# Nanobody mutations against a bacterial nucleotide-diphospho-sugar transferase domain-containing protein

The target is a bacterial nucleotide-diphospho-sugar transferase domain-containing protein.

Target sequence: MEFPLLISFYTKNTIYEKEIEDLVASCKALQLELYVEGRADLGSWEYNCCQKPLFILECLEKFKRPLLWVDADAMILKKPPFIFGDIDLAIYFNNFQNKLARTGTIYLRPTQETLRFVKLWHETCQGKIIRKEEFPYPDQTVFSELLYANRDLKIGQLPIQYTQVFDKDLLPFENSCIIHFQSSRTALMDPIFWKHLSGKELKLMRMEVSQNLR

Starting nanobody, numbered sequentially along the chain: QVQLVESGGGLVQAGGSLRLSCAASGRTSSIKVMGWFRRAPGKEREFVATIDWSDGRTFYTDSVKGRFTISRDHAKNTVSLQMNSLRPEDTAVYYCAATDHYTTGPSDLGLDYWGQGTRVTVSA

Computed backbone of the complex, before any changes:
Amino acid sequence: MEFPLLISFYTKNTIYEKEIEDLVASCKALQLELYVEGRADLGSWEYNCCQKPLFILECLEKFKRPLLWVDADAMILKKPPFIFGDIDLAIYFNNFQNKLARTGTIYLRPTQETLRFVKLWHETCQGKIIRKEEFPYPDQTVFSELLYANRDLKIGQLPIQYTQVFDKDLLPFENSCIIHFQSSRTALMDPIFWKHLSGKELKLMRMEVSQNLR
Amino acid sequence: QVQLVESGGGLVQAGGSLRLSCAASGRTSSIKVMGWFRRAPGKEREFVATIDWSDGRTFYTDSVKGRFTISRDHAKNTVSLQMNSLRPEDTAVYYCAATDHYTTGPSDLGLDYWGQGTRVTVSA
């Protein structure tokens, strides 16, 4: 089974411009195929959030092959296998009451059902922005709501090793494949939000992981 | 913003060698990858080789591995394709391409800049 094309984008003139270099370096170290675009900052958080489903849709139409989306602040530590039967896409489900899916890592096959779902995801995000609806993490919240309402999409479950949140999951990094550092949390620079780790400690952890991959 | 100019095409007998060159001008500082693609008569354009501008990593289509070599010259902003052991099926218009996206795959989709092409004809 062919390894998926790894895709991401970063917002130019933001902290993600430097962090994307770490993702790219980690992919090169593992000899992974990748496609990563730099995109202009649209000047508002809501418009920038809407770019993620749009970018994924464009890549599905452009490349017509299995894709692996990862957020720009991720690093790939090991080459994970993608062994699935007849599915459209795969994602990690949160076990909380509302089953929030982790959209930091998404495996997508270029099926008509996948394209239809991703298009609806983009249009729904755009609609909420136009109506000025307030949602925390609008791309992830919308994705999760649509996922649980969908009856036609064949959904696989990603293991947590494919989408480890560095400071929330009890998994040693040596046992993980893809780690997310959630740099938006550190970009807020709220010390109470980081009561378990300082922003300085987070930056040091990310630098150490990045250097070991180069 | 970026202009690409190919040179070095021509007519060559099978088994021979030819060297293509591509010079980049304009806003070249953002280029991340350069490469070569080719279009044979009656066929779609296909990937030949790419080189990462910063670290020099190369990728080749299977049919040219061991025969073609891509190289870069930072000082001249050029990429070259040395073509050895040429075969009649290598006959094509060869295009230089470049992008400011990070890519390591063999796809021509998403390449931003293209040259006009240089013709290579390999006679039997």

Every structure and binding outcome here is predicted from a modeled interface, not measured.

## Design 1

Q: What does Y102R, in the binder's CDR3 loop, do to the starting design?

A: It is predicted to be very harmful. Binder Tyr102 rests against target Tyr10, Val24 and Val36, and its backbone hydrogen-bonds to that of Val36. The arginine variant cannot be placed confidently, perhaps because a charge suits this largely nonpolar patch poorly.

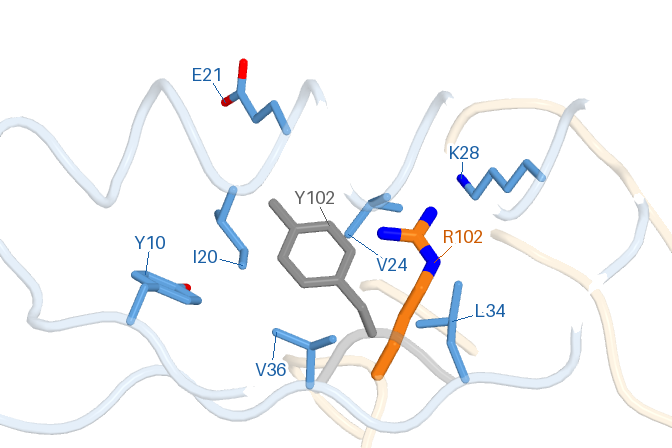
Y102R laid onto the earlier pose, with the old side chain gray, the new one orange, and target residues including Tyr10, Val24 and Val36 blue. These views use one predicted model apiece and draw its polar contacts as dashes; the text counts only contacts that most of the models share.

## Design 2

Q: How does Y102M, an uncharged replacement, fare?

A: It scores far below the starting design. Methionine is flexible and nonpolar, a reasonable match for the target's valines, but the variant has no reliable pose, so contacts cannot explain the drop.

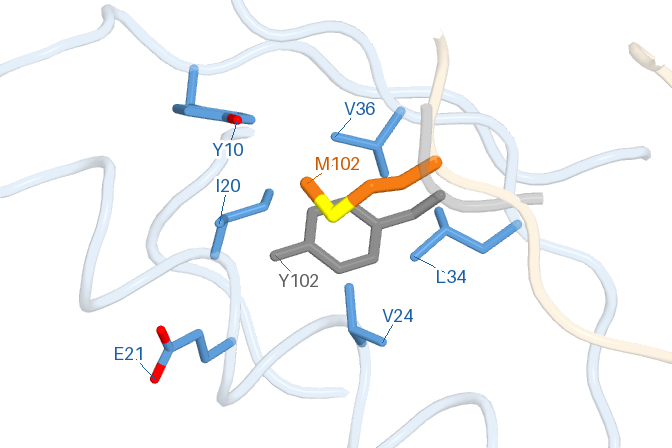
Y102M beside target Tyr10, Val24 and Val36.

## Design 3

Q: What happens one position earlier in CDR3, with H101S?

A: Predicted affinity is much lower. Binder His101 lies against Tyr35 and Glu37 on a target strand. Serine may be too small to cover that surface, though the variant's placement is uncertain.

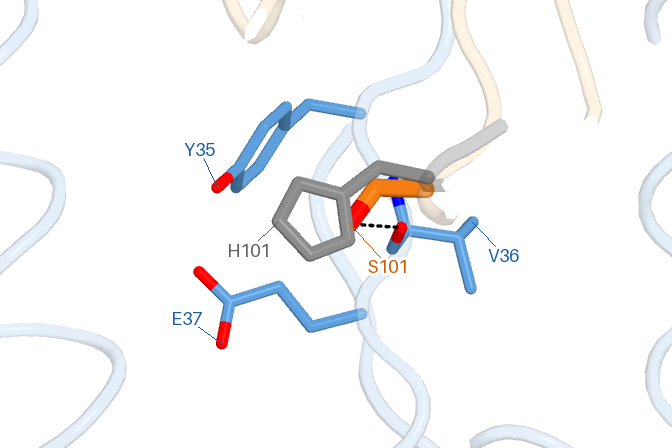
H101S near target Tyr35, Val36 and Glu37.

## Design 4

Q: D52E lengthens an acidic side chain in CDR2. What is the effect?

A: The mutation is computed to be unfavorable. Binder Asp52 forms a salt bridge with target Lys28, as does binder Asp55. Glutamate preserves the charge but yields no dependable pose, which suggests that the reach of the acid matters too.

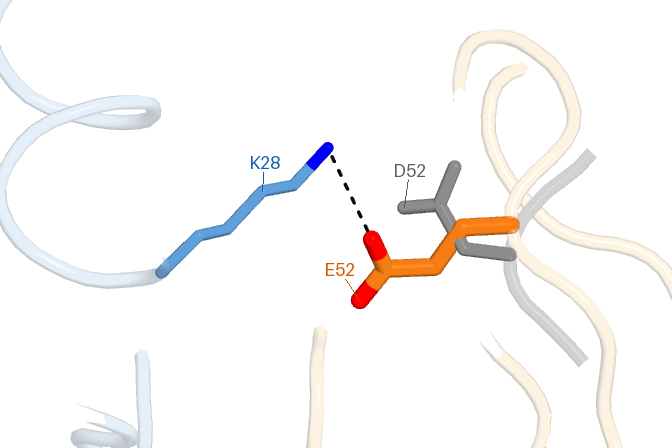
D52E with target Lys28.

## Design 5

Q: How does proline in CDR3, through H101P, affect the design?

A: It is expected to hurt badly. The model no longer settles on an arrangement for the complex. Proline restricts the backbone and lacks histidine's flat ring, so it may disturb both the loop's shape and its packing against target Tyr35 and Glu37.

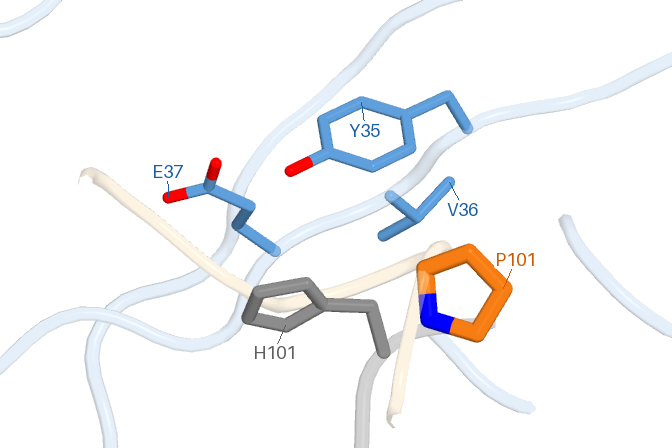
H101P laid onto the earlier pose, by target Tyr35, Val36 and Glu37.

## Design 6

Q: R57W trades a positive charge in CDR2 for an aromatic side chain. What follows?

A: The mutation is predicted to be helpful. Binder Arg57 leans on target Lys28 and hydrogen-bonds to its backbone. Trp57 keeps only the packing, while binder Thr103 gains a hydrogen bond to the backbone of target Leu34. A broad, neutral ring may cover the lysine's hydrocarbon stem without repelling its charge. R57W is carried forward.

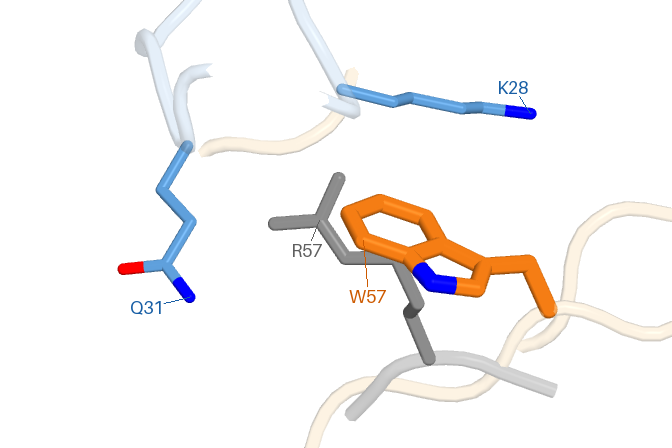
R57W beside target Lys28 and Gln31.

## Design 7

Q: With Trp57 in place, what does P106R do in CDR3?

A: Predicted affinity is higher. Binder Pro106 and its replacement both touch Glu33 in a target loop, but arginine adds a hydrogen bond to the backbone of target Gln31. That bond or release from proline's rigidity could contribute. P106R joins the best design so far.

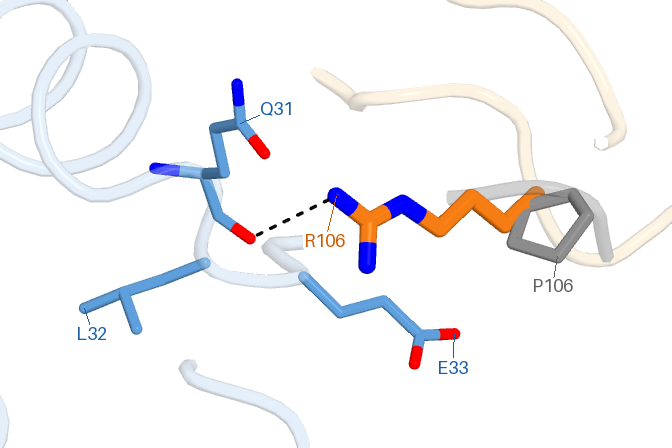
P106R near target Gln31, Leu32 and Glu33.

## Design 8

Q: What comes of shortening a CDR1 side chain with K32S?

A: The variant scores below the best design so far. Binder Lys32 only grazes target Tyr10, and serine makes no consistent contact. So faint an interaction does not readily explain the loss. Lys32 stays.

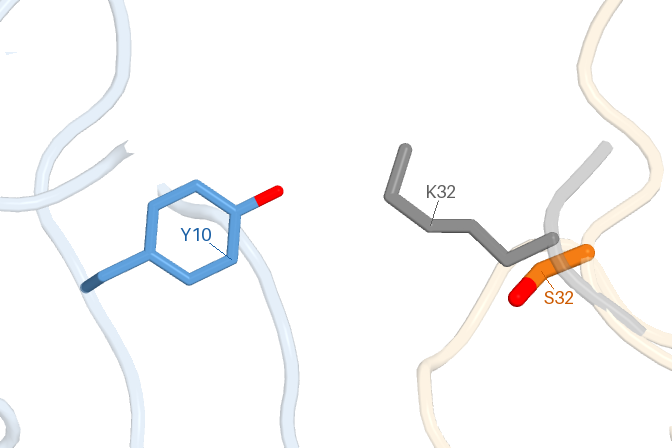
K32S with target Tyr10.

## Design 9

Q: How does T104N, an exchange of polar residues in CDR3, turn out?

A: It is expected to hurt. In the best design so far, binder Thr104 sits against target Leu34. Asparagine retains that contact, touches target Glu33 and hydrogen-bonds to the backbone of target Leu32. These added contacts leave the decline unexplained, although threonine's compact, branched shape may suit the loop better.

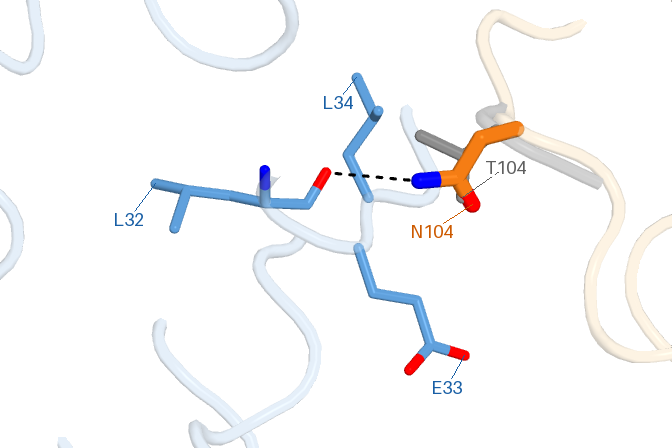
T104N beside target Leu32, Glu33 and Leu34.

## Design 10

Q: What does Y102L, a branched nonpolar replacement in CDR3, do?

A: It is computed to be strongly unfavorable. Binder Tyr102 now spans target Tyr10, Ile20, Val24 and Val36. Leucine keeps both valines and the backbone hydrogen bond to Val36 but misses Tyr10 and Ile20, and binder Thr104 loses its packing against target Leu34. Being nonpolar appears insufficient without the reach to cover the patch.

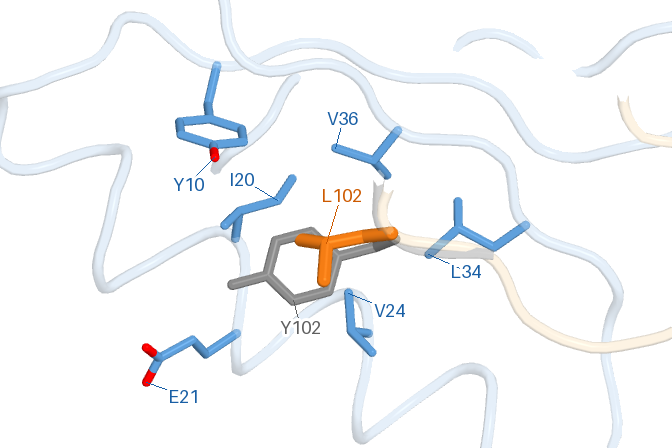
Y102L among target Tyr10, Ile20, Val24 and Val36.

## Design 11

Q: R106Y puts another aromatic ring in CDR3. How does it compare?

A: Predicted affinity is lower. Like binder Arg106, tyrosine contacts target Glu33, but it lacks the hydrogen bond to the backbone of target Gln31. That loss need not be the cause, since a bulky, rigid ring may simply fit this spot less well.

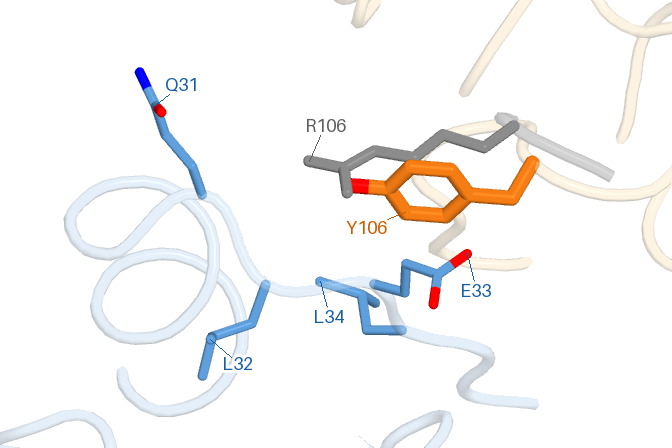
R106Y near target Gln31, Leu32 and Glu33.

## Design 12

Q: What happens when G110Y gives a CDR3 glycine a large side chain?

A: The variant scores far above the best design so far. Binder Gly110 only brushes target Tyr35 and Phe63. Tyrosine nestles against target Leu5, Glu33, Tyr35 and Phe63 and hydrogen-bonds to target Glu33 and Arg65. Its ring seems to fill unused space while its hydroxyl reaches polar partners. G110Y is kept alongside R57W and P106R.

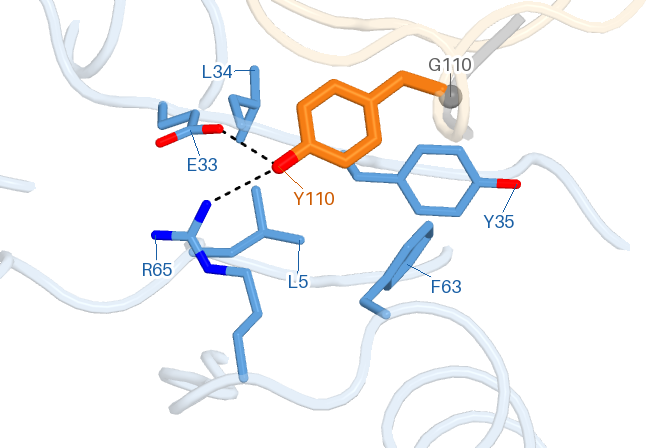
G110Y among target Leu5, Glu33, Tyr35, Phe63 and Arg65.

## Design 13

Q: Y110F removes that tyrosine's hydroxyl. What is the result?

A: The mutation is predicted to be harmful. Binder Phe110 preserves the ring's packing but loses the hydrogen bonds to target Glu33 and Arg65. Because only the hydroxyl differs, those bonds probably supply part of tyrosine's advantage.

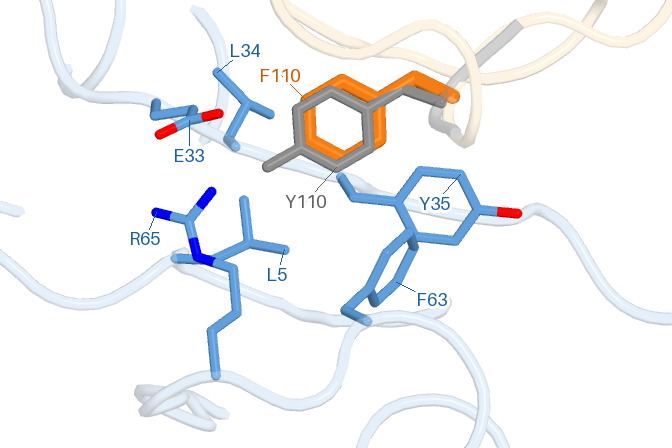
Y110F with target Glu33, Tyr35, Phe63 and Arg65.

## Design 14

Q: What does Y102M do in a binder that now carries Trp57, Arg106 and Tyr110?

A: Here it is predicted to be harmless, scoring about level with the best design so far. Methionine matches tyrosine's contacts with target Tyr10, Ile20, Val24 and Val36, including the backbone hydrogen bond. Binder Thr104 also gains a backbone-to-backbone bond with target Leu34.

The contrast with Design 2 suggests that an interface better supported elsewhere can tolerate this mutation. With no clear gain, Tyr102 stays.

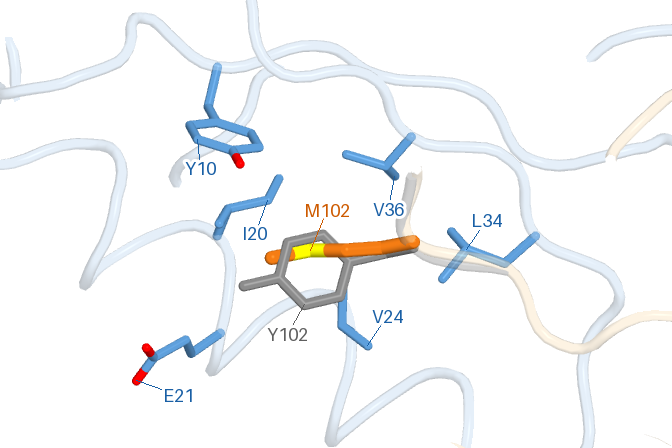
Y102M among target Tyr10, Ile20, Val24 and Val36.

## Design 15

Q: How does W57S, a small polar replacement in CDR2, fare?

A: It is computed to be unfavorable. Serine hydrogen-bonds to target Lys28 but gives up tryptophan's packing there. Binder Asp52 also stops packing against that lysine, and binder Thr104 loses a hydrogen bond to the backbone of target Leu32. Covering the lysine seems more valuable than the new polar contact.

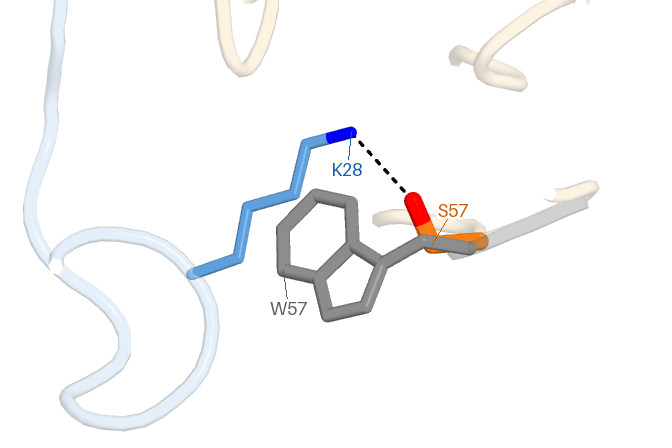
W57S beside target Lys28.

## Design 16

Q: What is the effect of Y102F, which keeps this CDR3 ring without its hydroxyl?

A: Predicted affinity is about unchanged. Phenylalanine loses contact with target Ile20 but retains target Tyr10, Val24 and Val36, along with the backbone hydrogen bond. The hydroxyl appears dispensable, and comparison with leucine hints that reaching Tyr10 matters more than reaching Ile20. The binder keeps Tyr102.

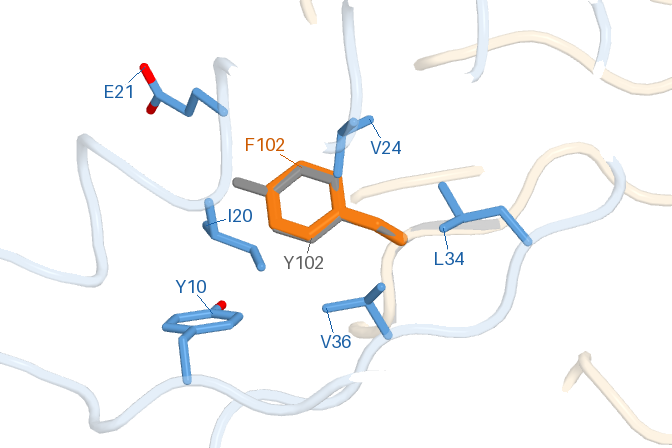
Y102F near target Tyr10, Ile20, Val24 and Val36.

## Design 17

Q: R106E reverses a charge in CDR3. What happens?

A: The variant scores about the same as the best design so far. Glutamate loses the hydrogen bond to target Gln31 and only skims target Glu33. Meanwhile, binder Thr103 trades its bond to target Leu34 for packing against target Tyr35, and binder Thr104 gains contact with target Lys28 and a backbone-to-backbone bond with Leu34. These shifts may compensate, so arginine's contacts do not look essential. R106E is not carried forward.

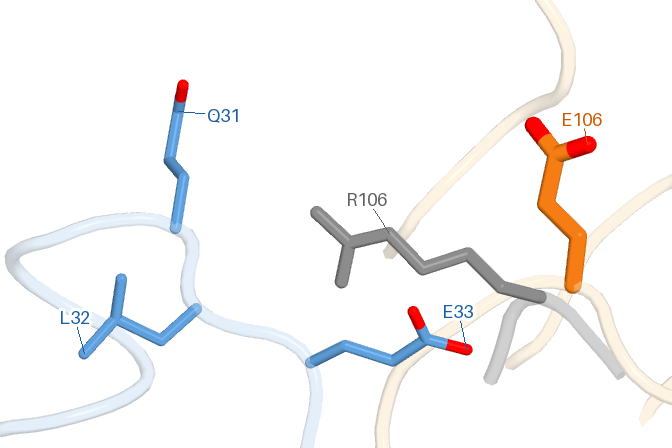
R106E beside target Gln31, Leu32 and Glu33.

## Design 18

Q: What does enlarging a CDR3 side chain with T104F do?

A: It is expected to hurt. Binder Thr104 touches target Leu34 and hydrogen-bonds to the backbones of target Leu32 and Leu34. Phenylalanine lies against target Val24, Lys28 and Leu34 and pairs its backbone with Leu34, but has no hydroxyl to offer. Binder Arg106 also loses its packing against target Glu33. The extra bulk may shift the loop at the expense of these contacts.

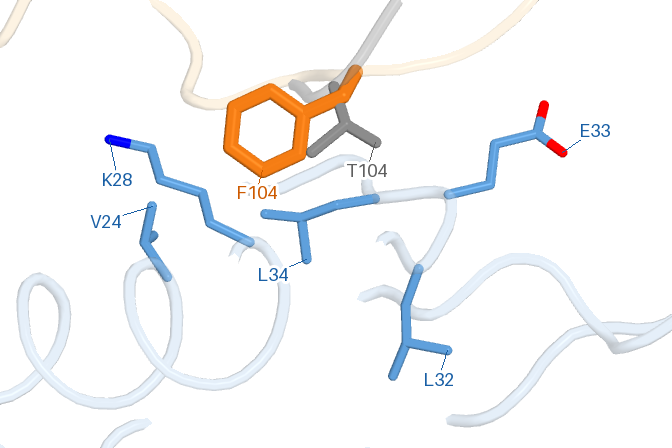
T104F among target Val24, Lys28, Leu32, Glu33 and Leu34.

## What the predictions favor

The best design overall is Design 12, which combines R57W, P106R and G110Y. It scores far above the start, and its interface is modeled with confidence.

Final sequence: QVQLVESGGGLVQAGGSLRLSCAASGRTSSIKVMGWFRRAPGKEREFVATIDWSDGWTFYTDSVKGRFTISRDHAKNTVSLQMNSLRPEDTAVYYCAATDHYTTGRSDLYLDYWGQGTRVTVSA

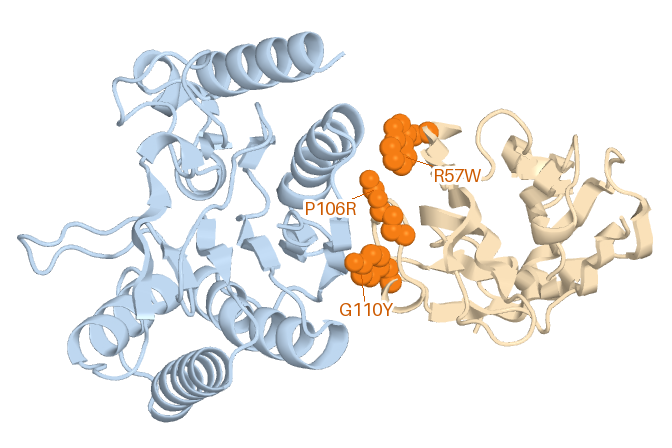
The whole final complex, with the target pale blue, the binder pale orange, and the side chains changed by R57W, P106R and G110Y as orange spheres.

The predictions favor a CDR3 that follows the target strand from Leu34 to Glu37 and covers two neighboring patches. Binder position 110 does best with tyrosine, whose ring packs and whose hydroxyl meets target Glu33 and Arg65. Position 102 calls for a largely nonpolar side chain that reaches target Tyr10 as well as the valines. Tyrosine serves, as do phenylalanine and methionine in the improved binder. Histidine is preferred at 101 and threonine at 104, while 106 accepts arginine or glutamate better than proline or tyrosine.

In CDR2, the predictions favor surrounding target Lys28 with salt bridges from Asp52 and Asp55 and the broad ring of Trp57. In CDR1, they prefer Lys32 to serine, for reasons the contacts leave unclear.

The binder changes most strongly disfavored are arginine or leucine at 102, methionine there in the starting design, and serine or proline at 101. The predictions also argue against lengthening Asp52, shrinking Trp57, enlarging Thr104 or removing the hydroxyl of Tyr110.